# A minibinder against a DUF2384 domain-containing protein

The starting design was a 71-residue helical minibinder that laid its first and third helices against a DUF2384 domain-containing protein from Chitinophaga barathri. All structures and binding effects here were predicted, not measured, and may be mistaken.

Target sequence: MQQYKEEKDYSFNTVEAILRFQRLNFLQKIAVIRKGVTKEQLKQFKTAAGLDYPTIARLMSITPRYLHMKKSNDRFRQAMSDSIISIIDLYGFGYDHFNDPPFFNKWIKIGSPEKKYIPPIDYCDTMVGREEVKREIINIAYEKLSLPK

Starting binder: QYDFTPQQLAALAHMIKFLREYKKKKDDKSADEVFEEFVKSFEKETGEKLSPEDYEHAKKLFKKALKRIRQ

Folding the sequences together gives this model.
């Protein structure tokens, strides 16, 4: 009940804001999802992550037309908000563990030789795919530890 | 190998951050000493203890990464 009192909407307009959100506990994230993500929050994330609306629509399993019909302060229904937050949380996880946001933003769109350059973002429209991308992030971050900088 | 439980994933994620900070240091502690520091750090941060199986798997990965960092 207390987590539902008038809380300001979280910002997603910078890498730091996305990292701050990623560090929230699960009850705080659930409260955000149940309140509903606004189109403005989605636009902030899209801009910070360097994505376009067709990609965002695919990740949410909705049409670009549906996105365009939403007004800035409109809230997505719970299922769509869960998809949005799952993607934001994955980006926060990647930013945190790569410790190199430009590299993460490039990697998720391009992939790596080990995966024959299949872009990880192509799997991120599903829960199973996002879990696999988390494992890939950890594997790459582990291997980067051993490289001289 | 890729099918980490949530607890295993948390331990690996903590390990990566721990070793990233450790990489900035120069010390001569044994790999076992540094690994025990990691374990204590993980337990303090999460409030959870690694199972014996996860402890041994983490130890292998930790020592492998530490050896490569020190090269």
């Amino acid at each position: 009940m207390q987590q539902y009192k008038e809380e300001k909407d979280y910002s997603f307009n910078t890498v730091e804001a996305i990292l701050r959100f990623q560090r929230l506990n699960f009850l705080q994230k659930i409260a955000v999802i149940r309140k509903g993500v606004t189109k403005e929050q989605l636009k902030q994330f899209k801009t910070a992550a360097g994505l376009d609306y067709p990609t965002i629509a695919r990740l949410m399993s909705i049409t670009p037309r549906y996105l365009h019909m939403k007004k800035s302060n409109d809230r997505f229904r719970q299922a769509m908000s869960d998809s949005i937050i799952s993607i934001i949380d994955l980006y926060g996880f990647g930013y945190d563990h790569f410790n190199d946001p430009p590299f993460f933003n490039k990697w998720i769109k391009i992939g790596s030789p080990e995966k024959k350059y299949i872009p990880p973002i192509d799997y991120c429209d599903t829960m199973v795919g996002r879990e696999e991308v988390k494992r890939e992030i950890i594997n790459i971050a582990y291997e980067k530890l051993s490289l001289p900088k | 190998q890729y099918d980490f439980t949530p607890q295993q994933l948390a331990a690996l994620a903590h390990m990566i951050k721990f070793l990233r900070e450790y990489k900035k240091k120069k010390d001569d502690k044994s790999a076992d000493e540094v690994f025990e520091e990691f374990v204590k750090s993980f337990e303090k941060e999460t409030g959870e203890k690694l199972s014996p199986e996860d402890y041994e798997h983490a130890k292998k990965l930790f020592k492998k990464a530490l050896k490569r960092i020190r090269q």

Binder helix 1 crossed two patches of the target, one from Asp96 to Asn99 and a largely helical one from Arg135 to Leu147. Binder helix 3 met the second patch around target Tyr142. Each round swapped residues in the parent, the best design up to that point.

## The Asn99 loop and the Tyr142 ring

Round 1 made the swap Arg20Asn in helix 1, where the arginine had rested against target Asn99. With it, the binder was predicted to bind less readily, and the parent stayed. No reliable pose emerged, but asparagine may simply have been too short to reach this patch.

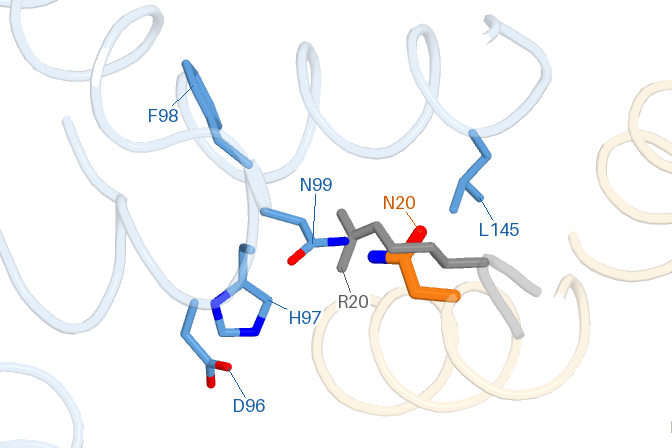
Arg20Asn near target Asp96, His97 and Asn99, with the old side chain in gray, the new one in orange and target residues in blue. Throughout, dashed lines are the polar contacts of just the one model drawn; the text goes by what most predictions agree on, which may be fewer bonds.

Round 2 tried Ala65Ser in helix 3, whose alanine lay against target Tyr142. Under this variant, the modelled interaction was disfavoured, and the swap was dropped. The pose was uncertain; a hydroxyl may be a poor match for a spot where a methyl group met an aromatic ring.

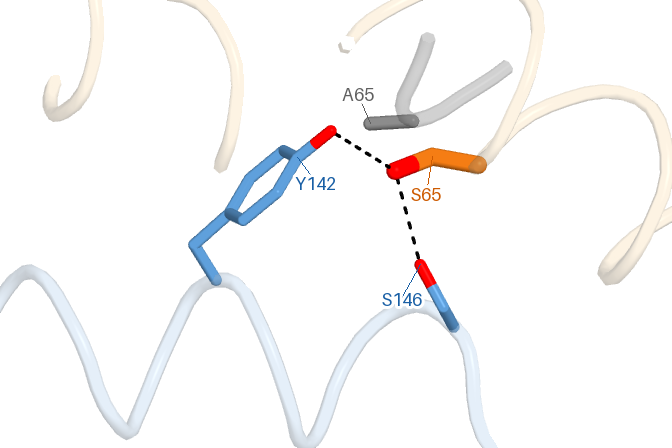
Ala65Ser beside target Tyr142 and Ser146.

Round 3 paired Tyr2Trp with Ala65Ile. Binder Tyr2, in a loop, had only grazed target Arg135 and Asn139, while Ala65 sat on target Tyr142. The pair tended to worsen predicted binding and was discarded. The complex could not be placed with confidence, and although both swaps added bulk, neither could be blamed alone.

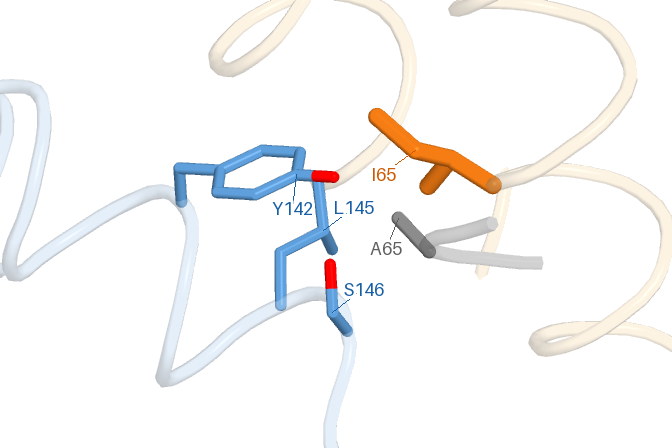
Ala65Ile beside target Tyr142, Leu145 and Ser146.

## Helix 3 and the Tyr142–Leu145 surface

Round 4 introduced Asp54Asn at a helix 3 position with no lasting target contact. The binder was now predicted to bind far more readily, and this became the parent. Asn54 also stayed clear of the target, but binder Tyr2 settled against target Arg135 and Glu136, and binder Met15 against target Tyr142. Removing a negative charge may have acted indirectly; the contacts did not show how.

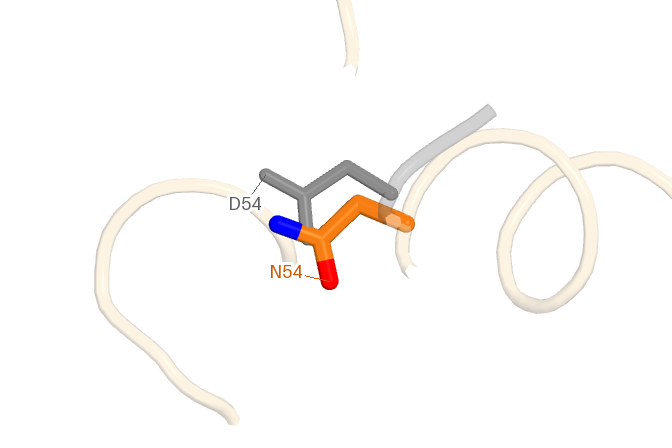
Asp54Asn, with no target residue near enough to be drawn.

Round 5 tested Leu61Ala. The leucine had packed against target Tyr142 and hydrogen-bonded to it through the binder's backbone. The computed interaction was strongly disfavoured, so leucine stayed. Ala61 kept both kinds of contact, but binder Leu12 lost its packing on target Tyr142, and binder Lys17 its packing on target His97. The larger side chain probably helped seat the wider interface.

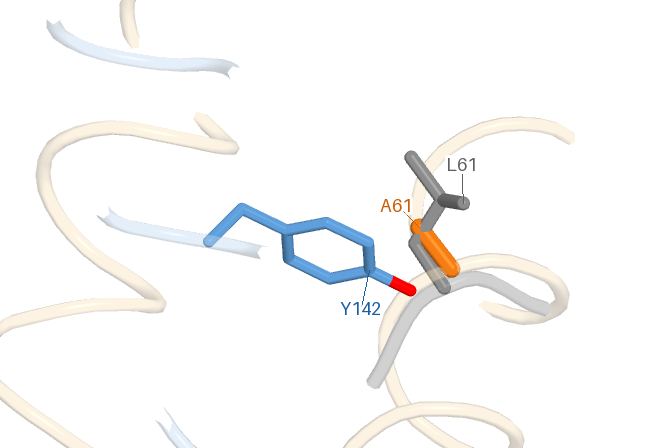
Leu61Ala beside target Tyr142.

Round 6 brought Leu19Tyr to helix 1, where the leucine leaned on target Leu145. This swap made predicted binding much worse and was rejected. Tyr19 still touched the same leucine, so the contacts offered no explanation. A rigid ring with a polar tip may fit there less well than an aliphatic side chain.

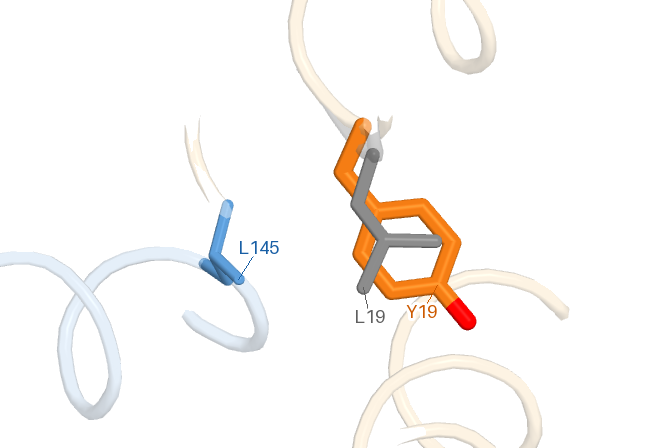
Leu19Tyr beside target Leu145.

Round 7 made Arg68Lys. The arginine had formed a salt bridge with target Glu143 and lain against target Ser146. The binder was expected to bind about as before, and the parent was retained. Lys68 kept the Ser146 contact without the salt bridge, suggesting that this ion pair contributed little.

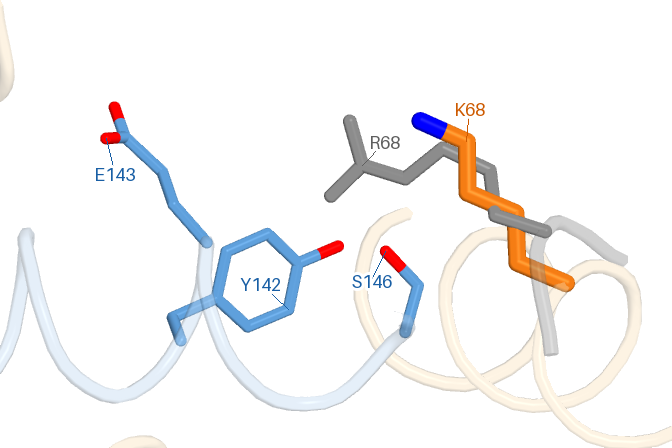
Arg68Lys near target Tyr142, Glu143 and Ser146.

Round 8 returned to the alanine against target Tyr142 with Ala65Leu. Under this variant, the predicted interaction was heavily disfavoured, and alanine remained. No trustworthy pose was found. Taken with the serine result, this suggested a tight space needing a side chain both small and nonpolar.

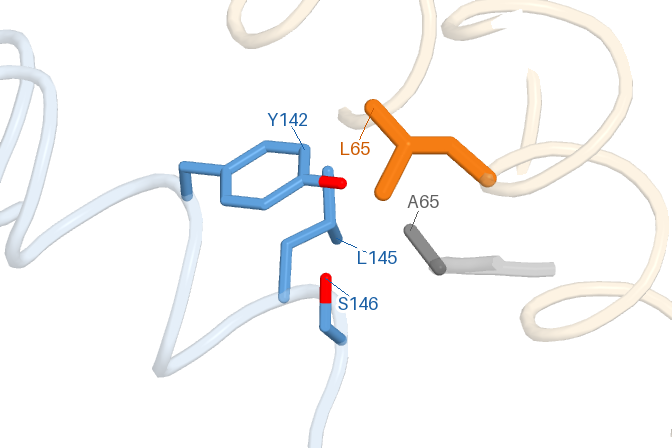
Ala65Leu near target Tyr142, Leu145 and Ser146.

## Helix 1 between His97 and Ile138

Round 9 placed Ala13Asp where the alanine touched target His97. The swap tended to weaken modelled binding and was not kept. Asp13 hydrogen-bonded to the histidine, but binder Lys17 lost its packing on that residue. The new bond probably did not repay the cost of stripping water from a carboxylate.

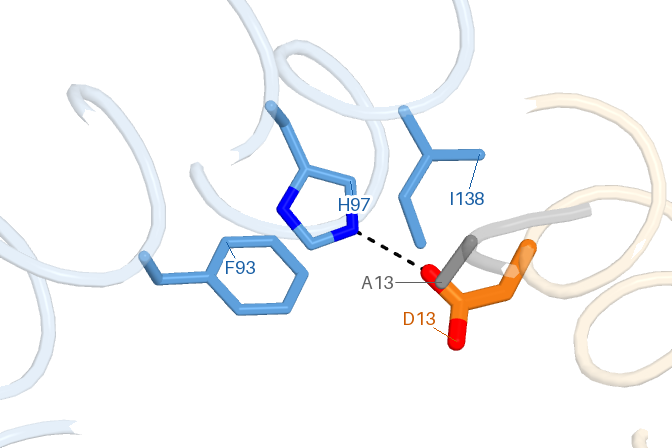
Ala13Asp among target Phe93, His97 and Ile138.

Round 10 tried Leu12Lys, replacing a leucine that lay on target Ile138 and Tyr142. The binder was predicted to bind more readily and became the new parent. Lys12 preserved that packing and added a hydrogen bond to target Asn139, although binder Tyr2 no longer packed on target Arg135. Lysine's hydrocarbon stem apparently did the leucine's job while its amine reached a polar partner.

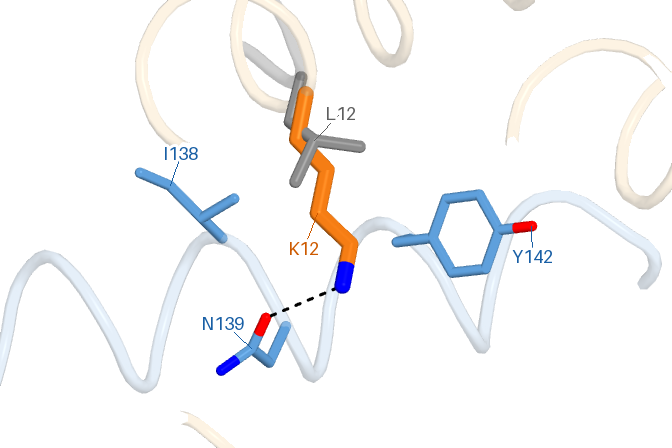
Leu12Lys beside target Ile138, Asn139 and Tyr142.

Round 11 tested Arg20Gln. In this parent, the arginine hydrogen-bonded to the backbone of target Asp96 and His97 and touched target Asn99. The computed interaction was essentially unaffected, so the parent stood. Gln20 kept only the bond to His97, while the backbone of binder Ala13 gained a hydrogen bond to the same histidine. Charge therefore seemed dispensable here, and glutamine may have had the reach that asparagine lacked.

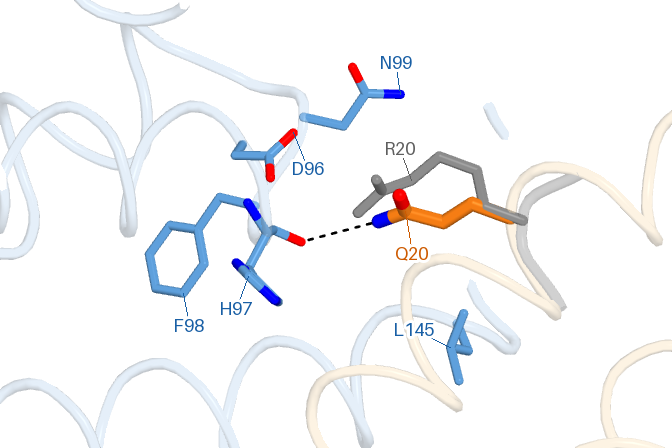
Arg20Gln near target Asp96, His97 and Asn99.

Round 12 made Leu9Val, shortening a side chain that rested on target Arg135. This swap worsened predicted binding and was set aside. Val9 merely brushed target Arg135 and Ile138, so leucine's extra length was probably needed to close the gap.

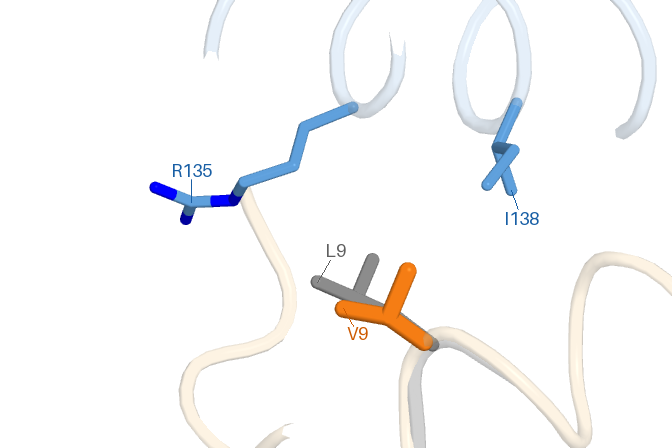
Leu9Val near target Arg135 and Ile138.

Round 13 combined Ile16Val with Arg20Gln. The isoleucine had packed among target Ile138, Ala141, Tyr142 and Leu145, and the arginine had engaged target Asp96, His97 and Asn99. The binder was now expected to bind more readily, and both swaps entered the parent. Val16 kept Ala141 and Tyr142, gave up Ile138 and Leu145, and met His97. Binder Gln20 and Ala13 bonded to His97 as in round 11. Since Arg20Gln alone had been neutral, the gain probably came from valine, by itself or with glutamine, perhaps by letting the helix settle closer to the histidine.

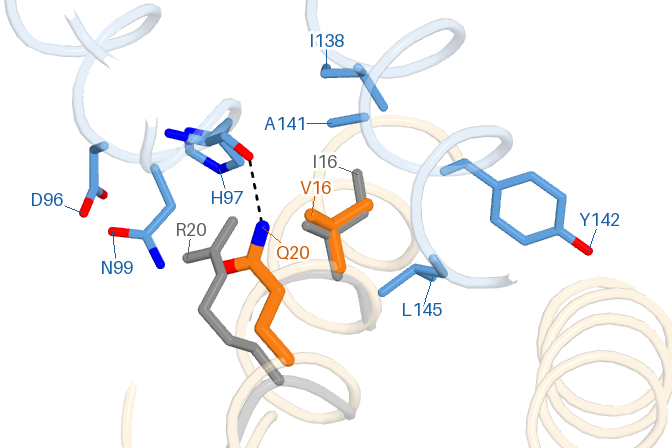
Ile16Val and Arg20Gln among target His97, Ile138, Ala141, Tyr142 and Leu145.

## Contacts around Leu147, Asn139 and Asp96

Round 14 joined Lys23His with Leu61Met. The lysine had hydrogen-bonded to the backbone of target Leu145 and Leu147, while the leucine packed on target Tyr142 and bonded to it through its own backbone. Under this variant, the modelled interaction was strongly disfavoured, and neither swap was kept. His23 made no stable contact, whereas Met61 retained the leucine's contacts. Losing the lysine's bonds was a plausible cause, but neither swap was tested alone.

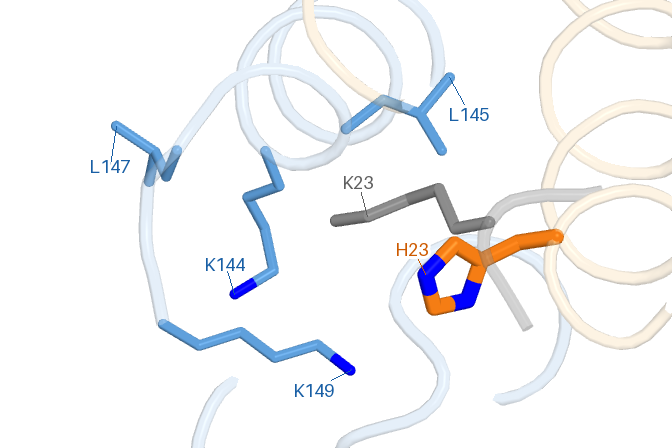
Lys23His near target Lys144, Leu145, Leu147 and Lys149.

Round 15 tried Lys12His, where the lysine lay across target Ile138 and Tyr142 and bonded to target Asn139. The swap greatly worsened predicted binding, and lysine stayed. The variant had no dependable pose. A short, stiff imidazole presumably could not supply the aliphatic packing that both leucine and lysine had offered.

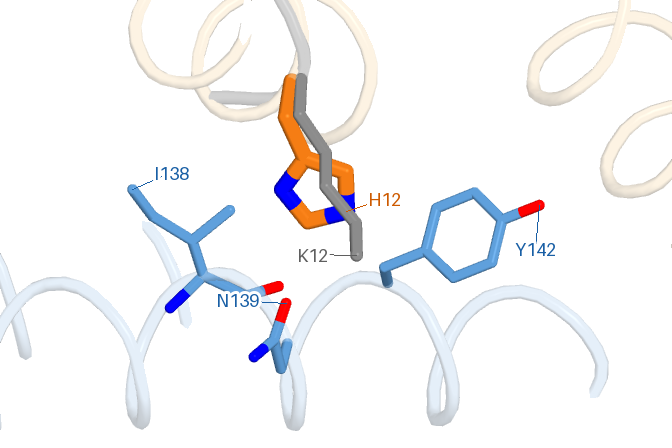
Lys12His, laid onto the parent's pose, beside target Ile138, Asn139 and Tyr142.

Round 16 made Lys17Ile. The lysine had packed on target Asp96 and His97, with a salt bridge to Asp96 and a hydrogen bond to its backbone. The binder was predicted to bind far less readily, so the parent was kept. Ile17 preserved the packing but neither polar interaction, which suggested that the charged tip was what mattered.

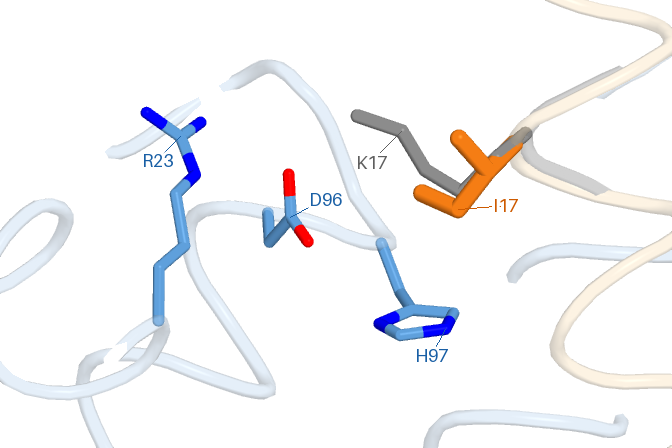
Binder swap Lys17Ile near the target's Arg23, Asp96 and His97.

## The interface as a whole

The best design came from round 13 and carried Leu12Lys, Ile16Val, Arg20Gln and Asp54Asn. Its interface was confidently modelled, and its predicted binding was far better than that of the starting design.

Final binder: QYDFTPQQLAAKAHMVKFLQEYKKKKDDKSADEVFEEFVKSFEKETGEKLSPENYEHAKKLFKKALKRIRQ

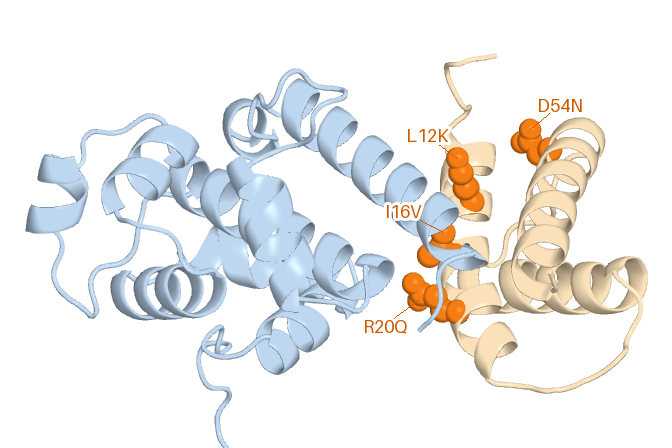
The whole final complex, with the target in pale blue, the binder in pale orange and the side chains that differ from the start as orange spheres.

The predictions favoured a closely fitted nonpolar centre around target Ile138, Tyr142 and Leu145. On the binder, that meant leucine at 9, 19 and 61, valine at 16 and alanine at 65, with Met15 and Ile69 also packing there. Around it, they favoured long polar side chains: Lys12 reaching target Asn139, Lys17 pairing with target Asp96, and glutamine or arginine at 20 bonding to the backbone of target His97. Binder Lys23 probably helped by holding the backbone of target Leu145 and Leu147. Position 68 accepted arginine or lysine, and away from the interface, asparagine was much preferred to aspartate at 54.

The changes to avoid, by the same predictions, were shortening binder Leu9 or Leu61, adding bulk or polarity at 65, removing the amine at 17, and placing histidine at 12, aspartate at 13, tyrosine at 19 or asparagine at 20.